# Side-chain swaps in a nanobody against a Bacteroidales ACT domain-containing protein

Target, the ACT domain-containing protein: MDKDILFPRSTDASSLMVACRPQDYSASVIARAVEDCGAHVINLNVLASHTSHGDVQVALRIDRRNPVPAARSLRRFGYEVVEIDAPEADDPYAEQARSRANELLRYLEI

Starting nanobody, numbered sequentially along the chain: EVQLVESGGGVVQPGGSLRLSCVASRIFEGDIRMAWYRQTPGNQRDWLATINPFDPSPYADSVKGRFTVSRDNAKNTVYLQMNSLRPEDTALYYCRDLQKDYWGQGTLVTVSS

Structure prediction before any mutation:
Amino acid sequence: MDKDILFPRSTDASSLMVACRPQDYSASVIARAVEDCGAHVINLNVLASHTSHGDVQVALRIDRRNPVPAARSLRRFGYEVVEIDAPEADDPYAEQARSRANELLRYLEI
Amino acid sequence: EVQLVESGGGVVQPGGSLRLSCVASRIFEGDIRMAWYRQTPGNQRDWLATINPFDPSPYADSVKGRFTVSRDNAKNTVYLQMNSLRPEDTALYYCRDLQKDYWGQGTLVTVSS
Repeated sequence: MDKDILFPRSTDASSLMVACRPQDYSASVIARAVEDCGAHVINLNVLASHTSHGDVQVALRIDRRNPVPAARSLRRFGYEVVEIDAPEADDPYAEQARSRANELLRYLEI
Repeated sequence: EVQLVESGGGVVQPGGSLRLSCVASRIFEGDIRMAWYRQTPGNQRDWLATINPFDPSPYADSVKGRFTVSRDNAKNTVYLQMNSLRPEDTALYYCRDLQKDYWGQGTLVTVSS
């Protein structure tokens, strides 16, 4: 199966990386958390590798350019969002939005 | 199929405490993930806290330090302990089963001076 078919790049989407204990992983709950904020899951992939602490890593791609509302919802559902990545574009504000989203994510870690 | 029944609401003075209960019709196993919400007239339901299968429970900033969630698996019940209640805590309180996506009917809390 071609990676580009399974994981197409799109300017109308964004990505998140979720970490959780293996016993806390649930595809249905993770998808519900994303969709509770009005977004939709495009891809949900459980990575083969775990973190050094043994956590499961889940790569998400969602149908929103701004991943912050979904990140907040995932945290409300009890999941850790360890990384977000907004689409890259020639729009001069795209880098500001991505940098600001990552800064907000670190602020919400409290 | 799944029923959630909240109870423990009532009228309390500012600074008072209440403990809400949410009894589920399904057996709590290793998949329990529940949340408490509240709603004032004309507004959306606001998330308050989540009971995770493991540690720790997240809280909304507005209730952190005043509200505590807990569970009793033997009784298929989750609790919301509300301390230092304020008039703005007046709302209809709901529990939600995040695994099966069901809501209870709610229990009314009125904080009145």

The structures and binding effects described here, however plausible, were computed rather than measured.

## R33Y/P58D/Q99T

Given R33Y/P58D/Q99T, the candidate was expected to fall short of the starting design, the initial baseline, in binding. The binder's Arg33, in CDR1, had formed a salt bridge with target Asp24, hydrogen-bonded to the Phe77 backbone and rested against Tyr79. Binder Pro58 and Gln99 had only grazed the surface. Tyrosine removed the charge at 33, but the candidate could not be placed reliably, leaving the cause open.

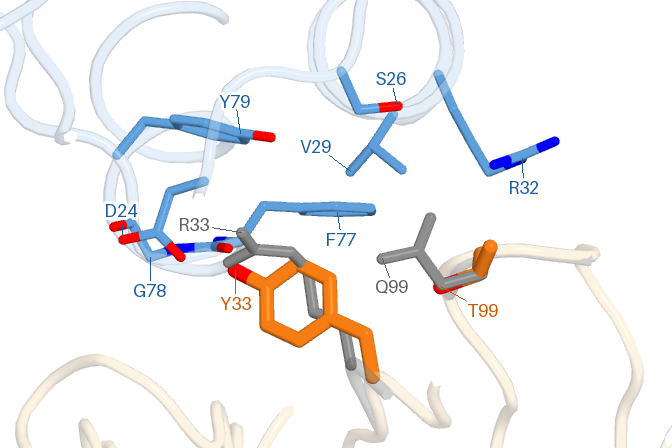
R33Y and Q99T overlaid on the baseline pose near target Asp24, Val29 and Phe77, with old side chains gray, new ones orange and target residues blue. Only one of the repeated predictions is pictured each time, with dashes for its possible hydrogen bonds; some don't hold up in repeat predictions, and the text doesn't count them.

## R33I/F54S

R33I/F54S made the binder's predicted binding worse. Isoleucine lacks arginine's polar tip, and serine removed the CDR2 ring that had lain against target Arg21, Gln23 and Asp24. No dependable complex emerged to show which change mattered.

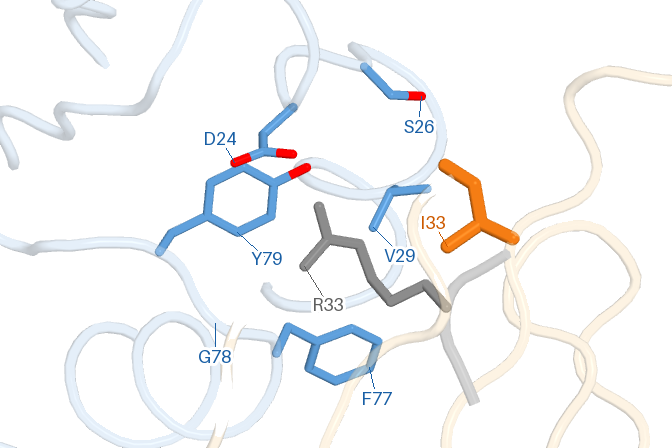
R33I near target Asp24, Phe77 and Tyr79.

## D55T/R96S/L98I

Compared with the baseline, the candidate carrying D55T/R96S/L98I showed a loss of predicted affinity. Binder Asp55 had only brushed target Arg21, but in CDR3, Arg96 had paired with target Asp36 and Leu98 had leaned on Phe77. Serine cannot form that salt bridge, a plausible cost, although the pose was too uncertain to confirm it.

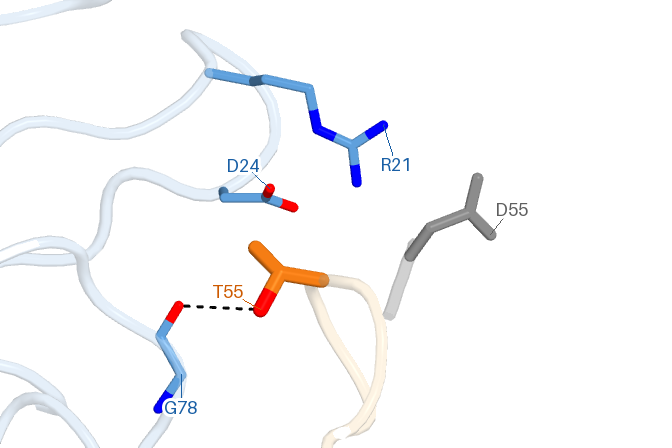
D55T near target Arg21 and Asp24.

## R33I/L98I

With R33I/L98I, the binder was predicted to bind less well. It gave up the charge facing target Asp24 and reshaped the side chain touching target Phe77. Isoleucine branches closer to the backbone than leucine, so it may fit the same spot differently, but no trustworthy pose was available to check.

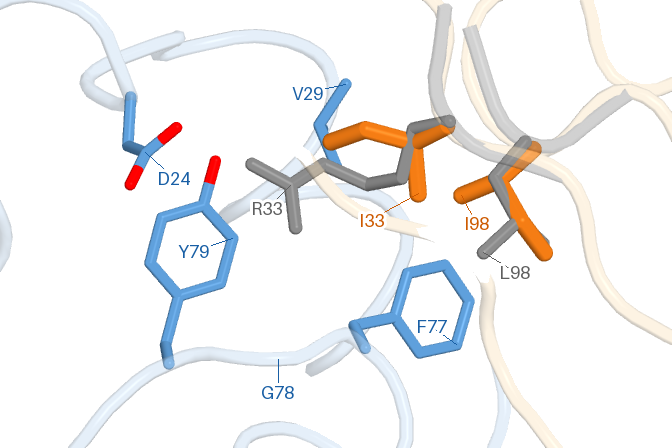
R33I and L98I overlaid on the baseline pose near target Asp24, Val29 and Phe77.

## R33P/F54S/Q99T

The candidate with R33P/F54S/Q99T underperformed the baseline in modelled binding. Proline cannot donate the hydrogen bond that binder Arg33 had made to the target's Phe77 backbone, and it restricts the chain's shape. With the ring at 54 also gone and the placement unresolved, no single swap could be blamed.

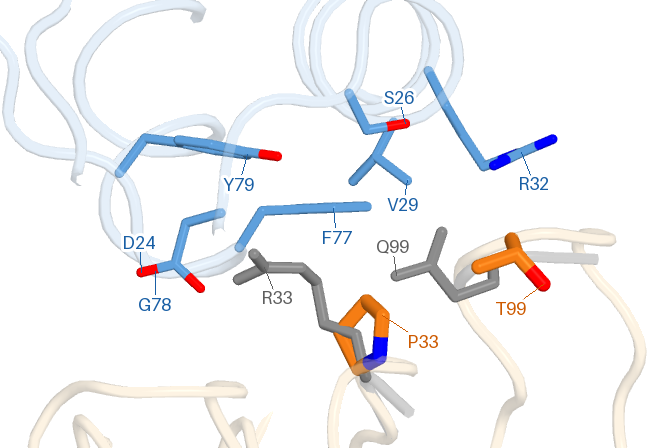
R33P and Q99T overlaid on the baseline pose near target Asp24, Val29 and Phe77.

## R33T/F54W/L98I

Given R33T/F54W/L98I, the candidate was expected to trail the baseline in binding. Threonine was short and uncharged where arginine had reached target Asp24, tryptophan added bulk where phenylalanine had met target Gln23, and the contact residue for target Phe77 changed shape. Again, the model settled on no clear complex.

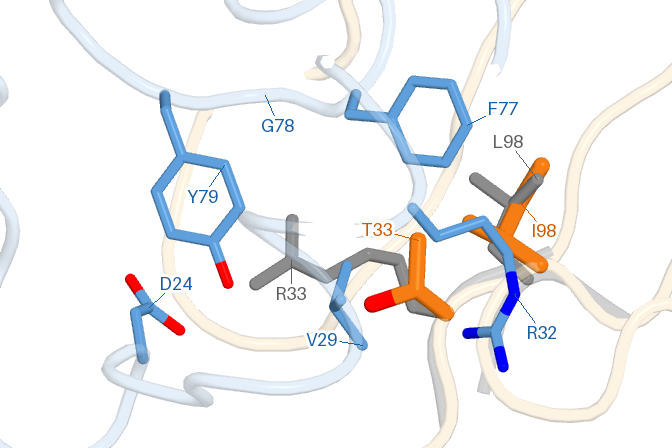
R33T and L98I overlaid on the baseline pose near target Asp24, Phe77 and Tyr79.

## N52L/P58T

N52L/P58T made the predicted binding far better, and this candidate became the baseline. In CDR2, Asn52 had merely skimmed target Phe77 and Gly78, whereas Leu52 settled against Gly78. Glycine has no side chain, so it leaves backbone exposed for a nonpolar group to cover. Binder Pro58 had grazed target Arg75 and Arg76, and Thr58 made no lasting contact. Leucine therefore seemed the likelier contributor, though removing proline could also have helped the loop.

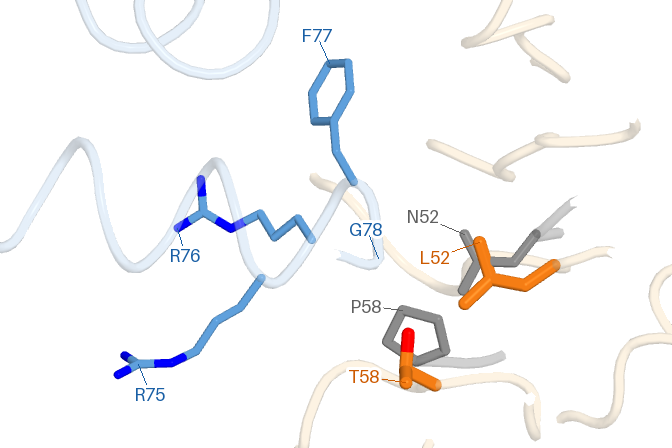
N52L and P58T near target Arg75, Arg76, Phe77 and Gly78.

## F54E/D55F

Relative to the new baseline, the candidate carrying F54E/D55F lost predicted affinity. Binder Phe54 had rested on target Gln23, while Asp55 had paired with target Arg21, close to the like-charged Asp24. Afterward, Glu54 took over the salt bridge and both new side chains lay against Arg21. The bridge had simply moved while the Gln23 contact disappeared, and binder Arg96 now sat near the positive target Arg32. Either change might have contributed.

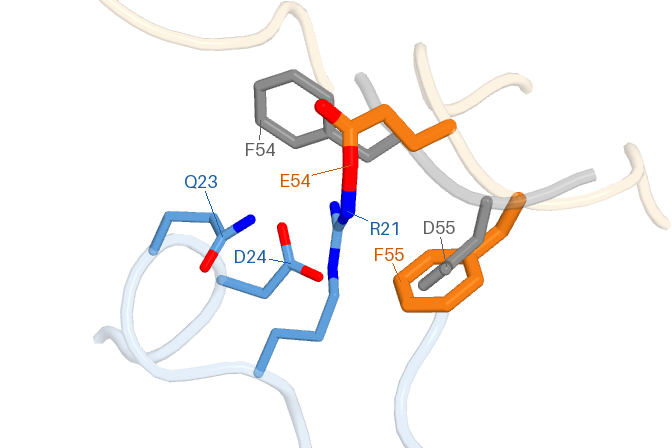
F54E and D55F near target Arg21, Gln23 and Asp24.

## R33H/P53T/F54S

With R33H/P53T/F54S, the binder was predicted to bind far better, and all three swaps were carried forward into the baseline. Binder His33 kept arginine's hydrogen bond to the target's Asp24 backbone, gave up the salt bridge and the Phe77 and Tyr79 contacts, and nestled against Ser26 and Val29.

Binder Pro53 had hardly reached the target, but Thr53 lay against target Gln23, hydrogen-bonded to its backbone and used its own backbone to bond with Asp24. Binder Ser54 touched target Arg21 and Gln23 and bonded to Asp24 through both side chain and backbone. Elsewhere, binder Trp47 gained a hydrogen bond to the target's Arg76 backbone, Thr50 met Phe77 and Leu52 met Asp24. Binder Asp55 lost both its salt bridge and its unfavorable closeness to target Asp24.

Small polar residues apparently suited this loop, and replacing proline freed a backbone NH for hydrogen bonding. F54S had also appeared in weaker candidates, so the credit belonged to the combination.

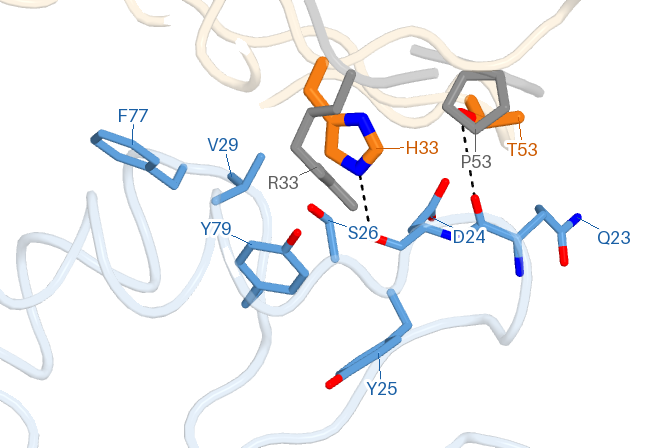
R33H and P53T near target Gln23, Asp24, Ser26 and Val29.

## T50D/L52G/L98H

The candidate with T50D/L52G/L98H greatly underperformed the baseline in modelled binding. Binder Thr50 had bonded to the target's Arg76 backbone and touched Phe77, Leu52 had covered Asp24 and Gly78, and Leu98 had lain against Val29 and Phe77. The swaps added charge, removed a side chain and added polarity, respectively. That probably suited this partly nonpolar patch poorly, though no credible pose was found.

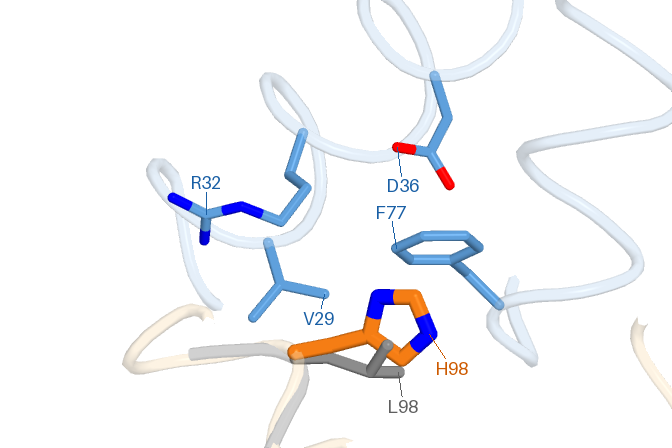
L98H overlaid on the baseline pose near target Val29, Arg32 and Phe77.

## T58L/R96K/K100R

Given T58L/R96K/K100R, the candidate was expected to fall far short of the baseline in binding. Binder Leu58 gained a contact with target Gly78, but Lys96 only grazed target Asp36, where arginine had formed a salt bridge. Binder Arg100 lost lysine's faint touch on target Arg32, and the backbones of binder Leu98 and Gln99 no longer bonded to that residue. Keeping the charges had not kept the geometry, and a loosened CDR3 probably outweighed the added contact.

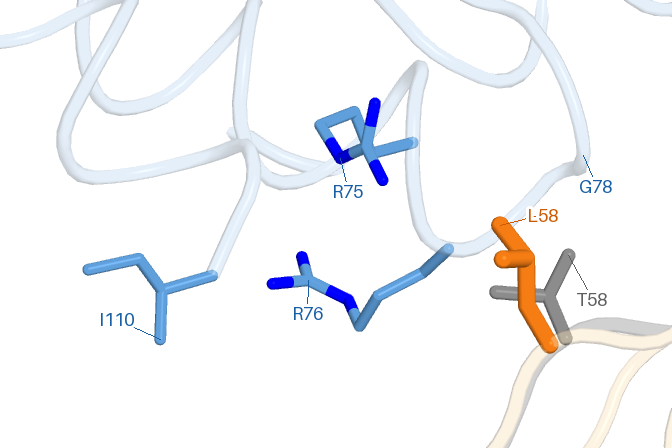
T58L near target Arg75, Arg76, Gly78 and Ile110.

## P56S/Q99D

P56S/Q99D left the predicted binding about the same, and the baseline stayed. Binder position 56 just brushed target Asp24 with either residue. Binder Gln99 had lain against target Val29 and made a backbone hydrogen bond to Arg32, while Asp99 only skimmed them. Binder His33 also lost touch with target Ser26, and Leu98 with Val29. These contacts seemed to leave some room for change.

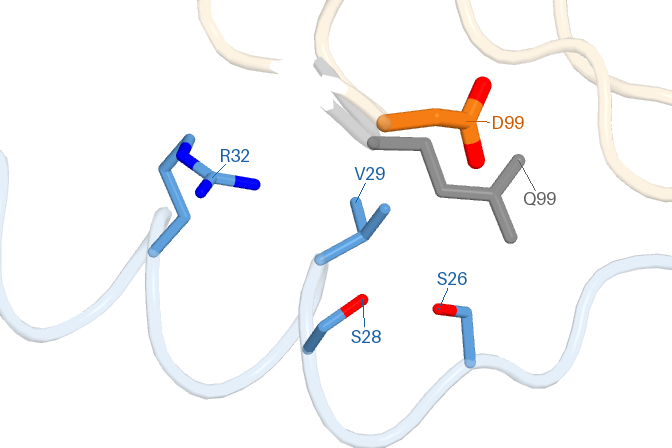
Q99D near target Ser26, Ser28, Val29 and Arg32.

## L52R/L98S/K100R

Against the baseline, the candidate carrying L52R/L98S/K100R showed a large loss of predicted affinity. A long, charged arginine replaced the leucine covering target Gly78, and a small serine replaced the one spanning target Val29 and Phe77. Binder Lys100 had been peripheral. Lost nonpolar contact was a reasonable explanation, but the complex could not be modelled with confidence.

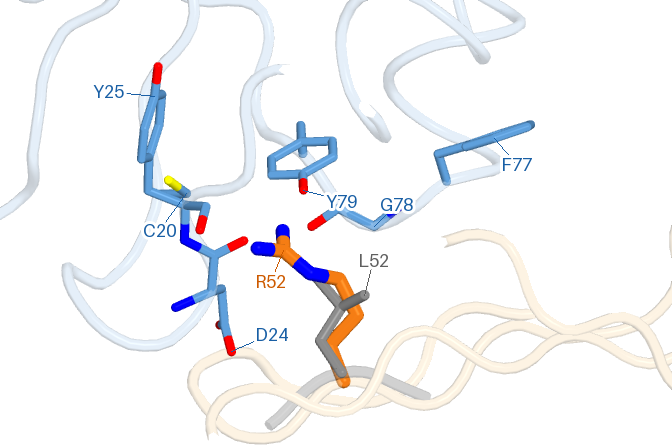
L52R overlaid on the baseline pose near target Asp24, Phe77 and Gly78.

## L52T/R96F/D101L

With L52T/R96F/D101L, the binder was predicted to bind far worse. Binder Arg96 and Asp101 had formed salt bridges with Asp36 and Arg32 on a target helix, and nonpolar replacements could supply neither. Threonine also shortened the side chain over target Gly78. Without a reliable pose, these likely costs could not be separated.

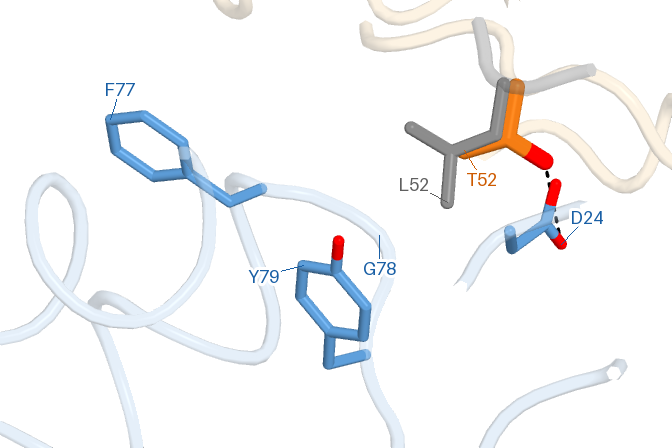
L52T near target Asp24, Phe77 and Gly78.

## T50Y/T58V/Y59F

The candidate with T50Y/T58V/Y59F was far behind the baseline in modelled binding. Binder Thr58 and Tyr59 had made only glancing contacts, including with target Ile110, whereas Thr50 had fitted against target Arg76 and Phe77. A tyrosine ring may have been too large there, although the uncertain placement left this an inference.

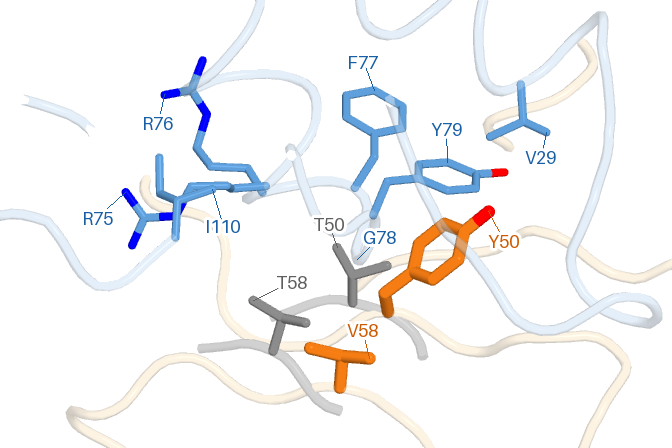
T50Y and T58V near target Arg76, Phe77, Gly78 and Ile110.

## D31L/T53I/Q99T

Given D31L/T53I/Q99T, the candidate was expected to bind far more weakly than the baseline. Binder Leu31 lost aspartate's slight contact with target Gln23. Binder Ile53 still touched Gln23 and kept its backbone bond to Asp24 but, lacking a hydroxyl, lost the bond to the Gln23 backbone. Binder Thr99 only grazed the target helix, and His33 left target Ser26.

New contacts from the binder's Asp55 backbone to target Asp24 and from Arg96 to target Arg32 did not compensate. Since similar losses at 99 and 33 had been tolerated with P56S/Q99D, the missing hydroxyl was a plausible suspect.

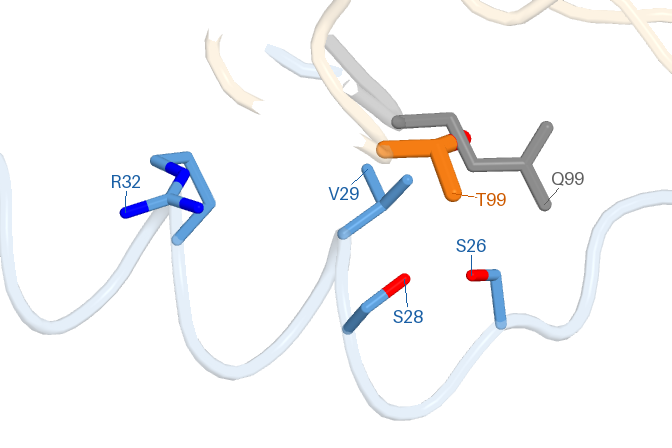
Q99T near target Ser28, Val29 and Arg32.

## D55G/Q99D

D55G/Q99D made no appreciable difference to predicted binding, so the baseline was retained. Neither aspartate nor glycine at binder position 55 engaged the target consistently. This time Asp99 preserved glutamine's contacts with target Val29 and Arg32 and added a hydrogen bond to Ser28. That may have been offset by binder His33 slipping off target Ser26 and Leu98 off Val29.

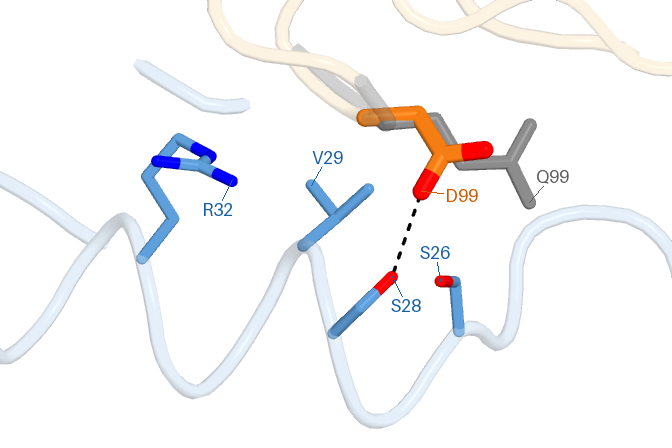
Q99D near target Ser28, Val29 and Arg32.

## Q99D/K100G

Compared with the baseline, the candidate carrying Q99D/K100G showed a steep drop in predicted affinity. Q99D had been tolerated in two other pairings, which pointed to K100G or to the combination. Binder Lys100 had scarcely touched target Arg32, so its contacts did not explain the drop. Glycine may have made CDR3 too flexible, but there was no firm pose to examine.

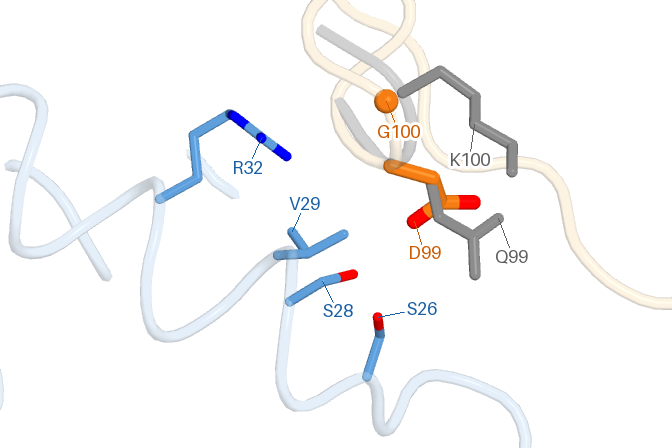
Q99D and K100G overlaid on the baseline pose near target Ser28, Val29 and Arg32.

## H33K/L52M/R96E

With H33K/L52M/R96E, the binder was predicted to bind far worse. Flexible chains replaced the histidine against target Ser26 and Val29 and the leucine over target Gly78. Glutamate at 96 put a negative charge where arginine had paired with target Asp36. Repulsion was a likely factor, though the candidate had no dependable placement.

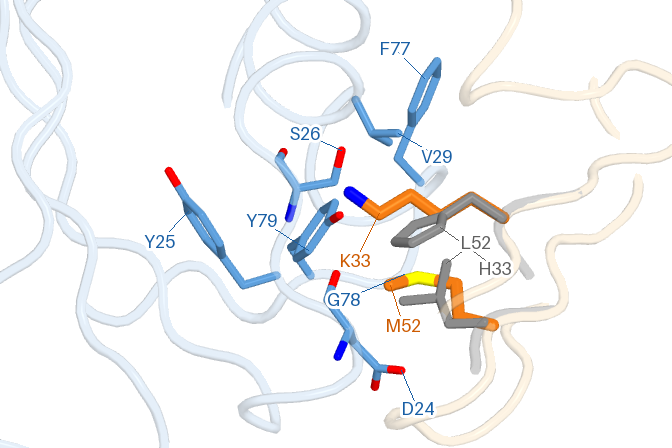
H33K and L52M overlaid on the baseline pose near target Asp24, Val29 and Gly78.

## The resulting design

The best design carried R33H/N52L/P53T/F54S/P58T. It was predicted to bind far better than the starting nanobody, with a confidently modelled interface.

Its sequence: EVQLVESGGGVVQPGGSLRLSCVASRIFEGDIHMAWYRQTPGNQRDWLATILTSDPSTYADSVKGRFTVSRDNAKNTVYLQMNSLRPEDTALYYCRDLQKDYWGQGTLVTVSS

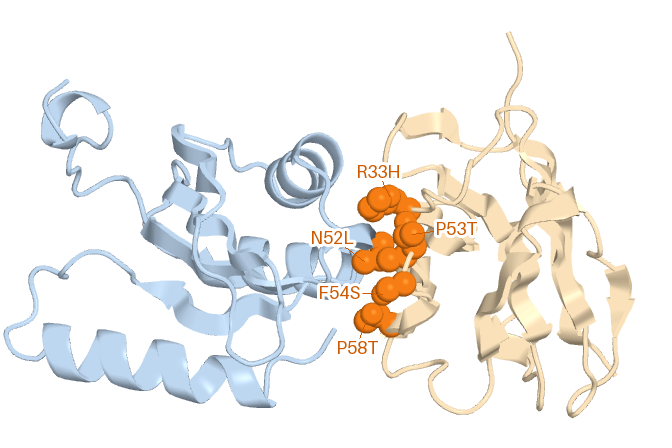
The whole final complex, with the target pale blue, the binder pale orange and side chains that differ from the start as orange spheres.

## What the predictions favored for this target

Around target Gln23 and Asp24, the predictions favored compact hydrogen-bonding residues: His33, Thr53 and Ser54 on the binder. Together they did better than the earlier arginine, proline and phenylalanine, even without a salt bridge to Asp24.

Across target Val29, Phe77 and Gly78, they favored leucines at binder positions 52 and 98, with a small Thr50 and the framework Trp47 bonding to the target's Arg76 backbone. On the target helix, they favored complementary charges, with binder Arg96 facing Asp36 and Asp101 facing Arg32, supported by backbone bonds from binder residues 98 and 99.

Binder Ser56, Gly55 and Asp99 were tolerated in the pairings tried, without a predicted gain. The changes to avoid were shrinking or charging the leucines, adding bulk or charge at 50, removing the hydroxyl at 53, replacing Arg96 even with lysine, stripping the charge from 101, and placing glycine at 100. Every swap was tested alongside others, so these preferences were inferred from combinations.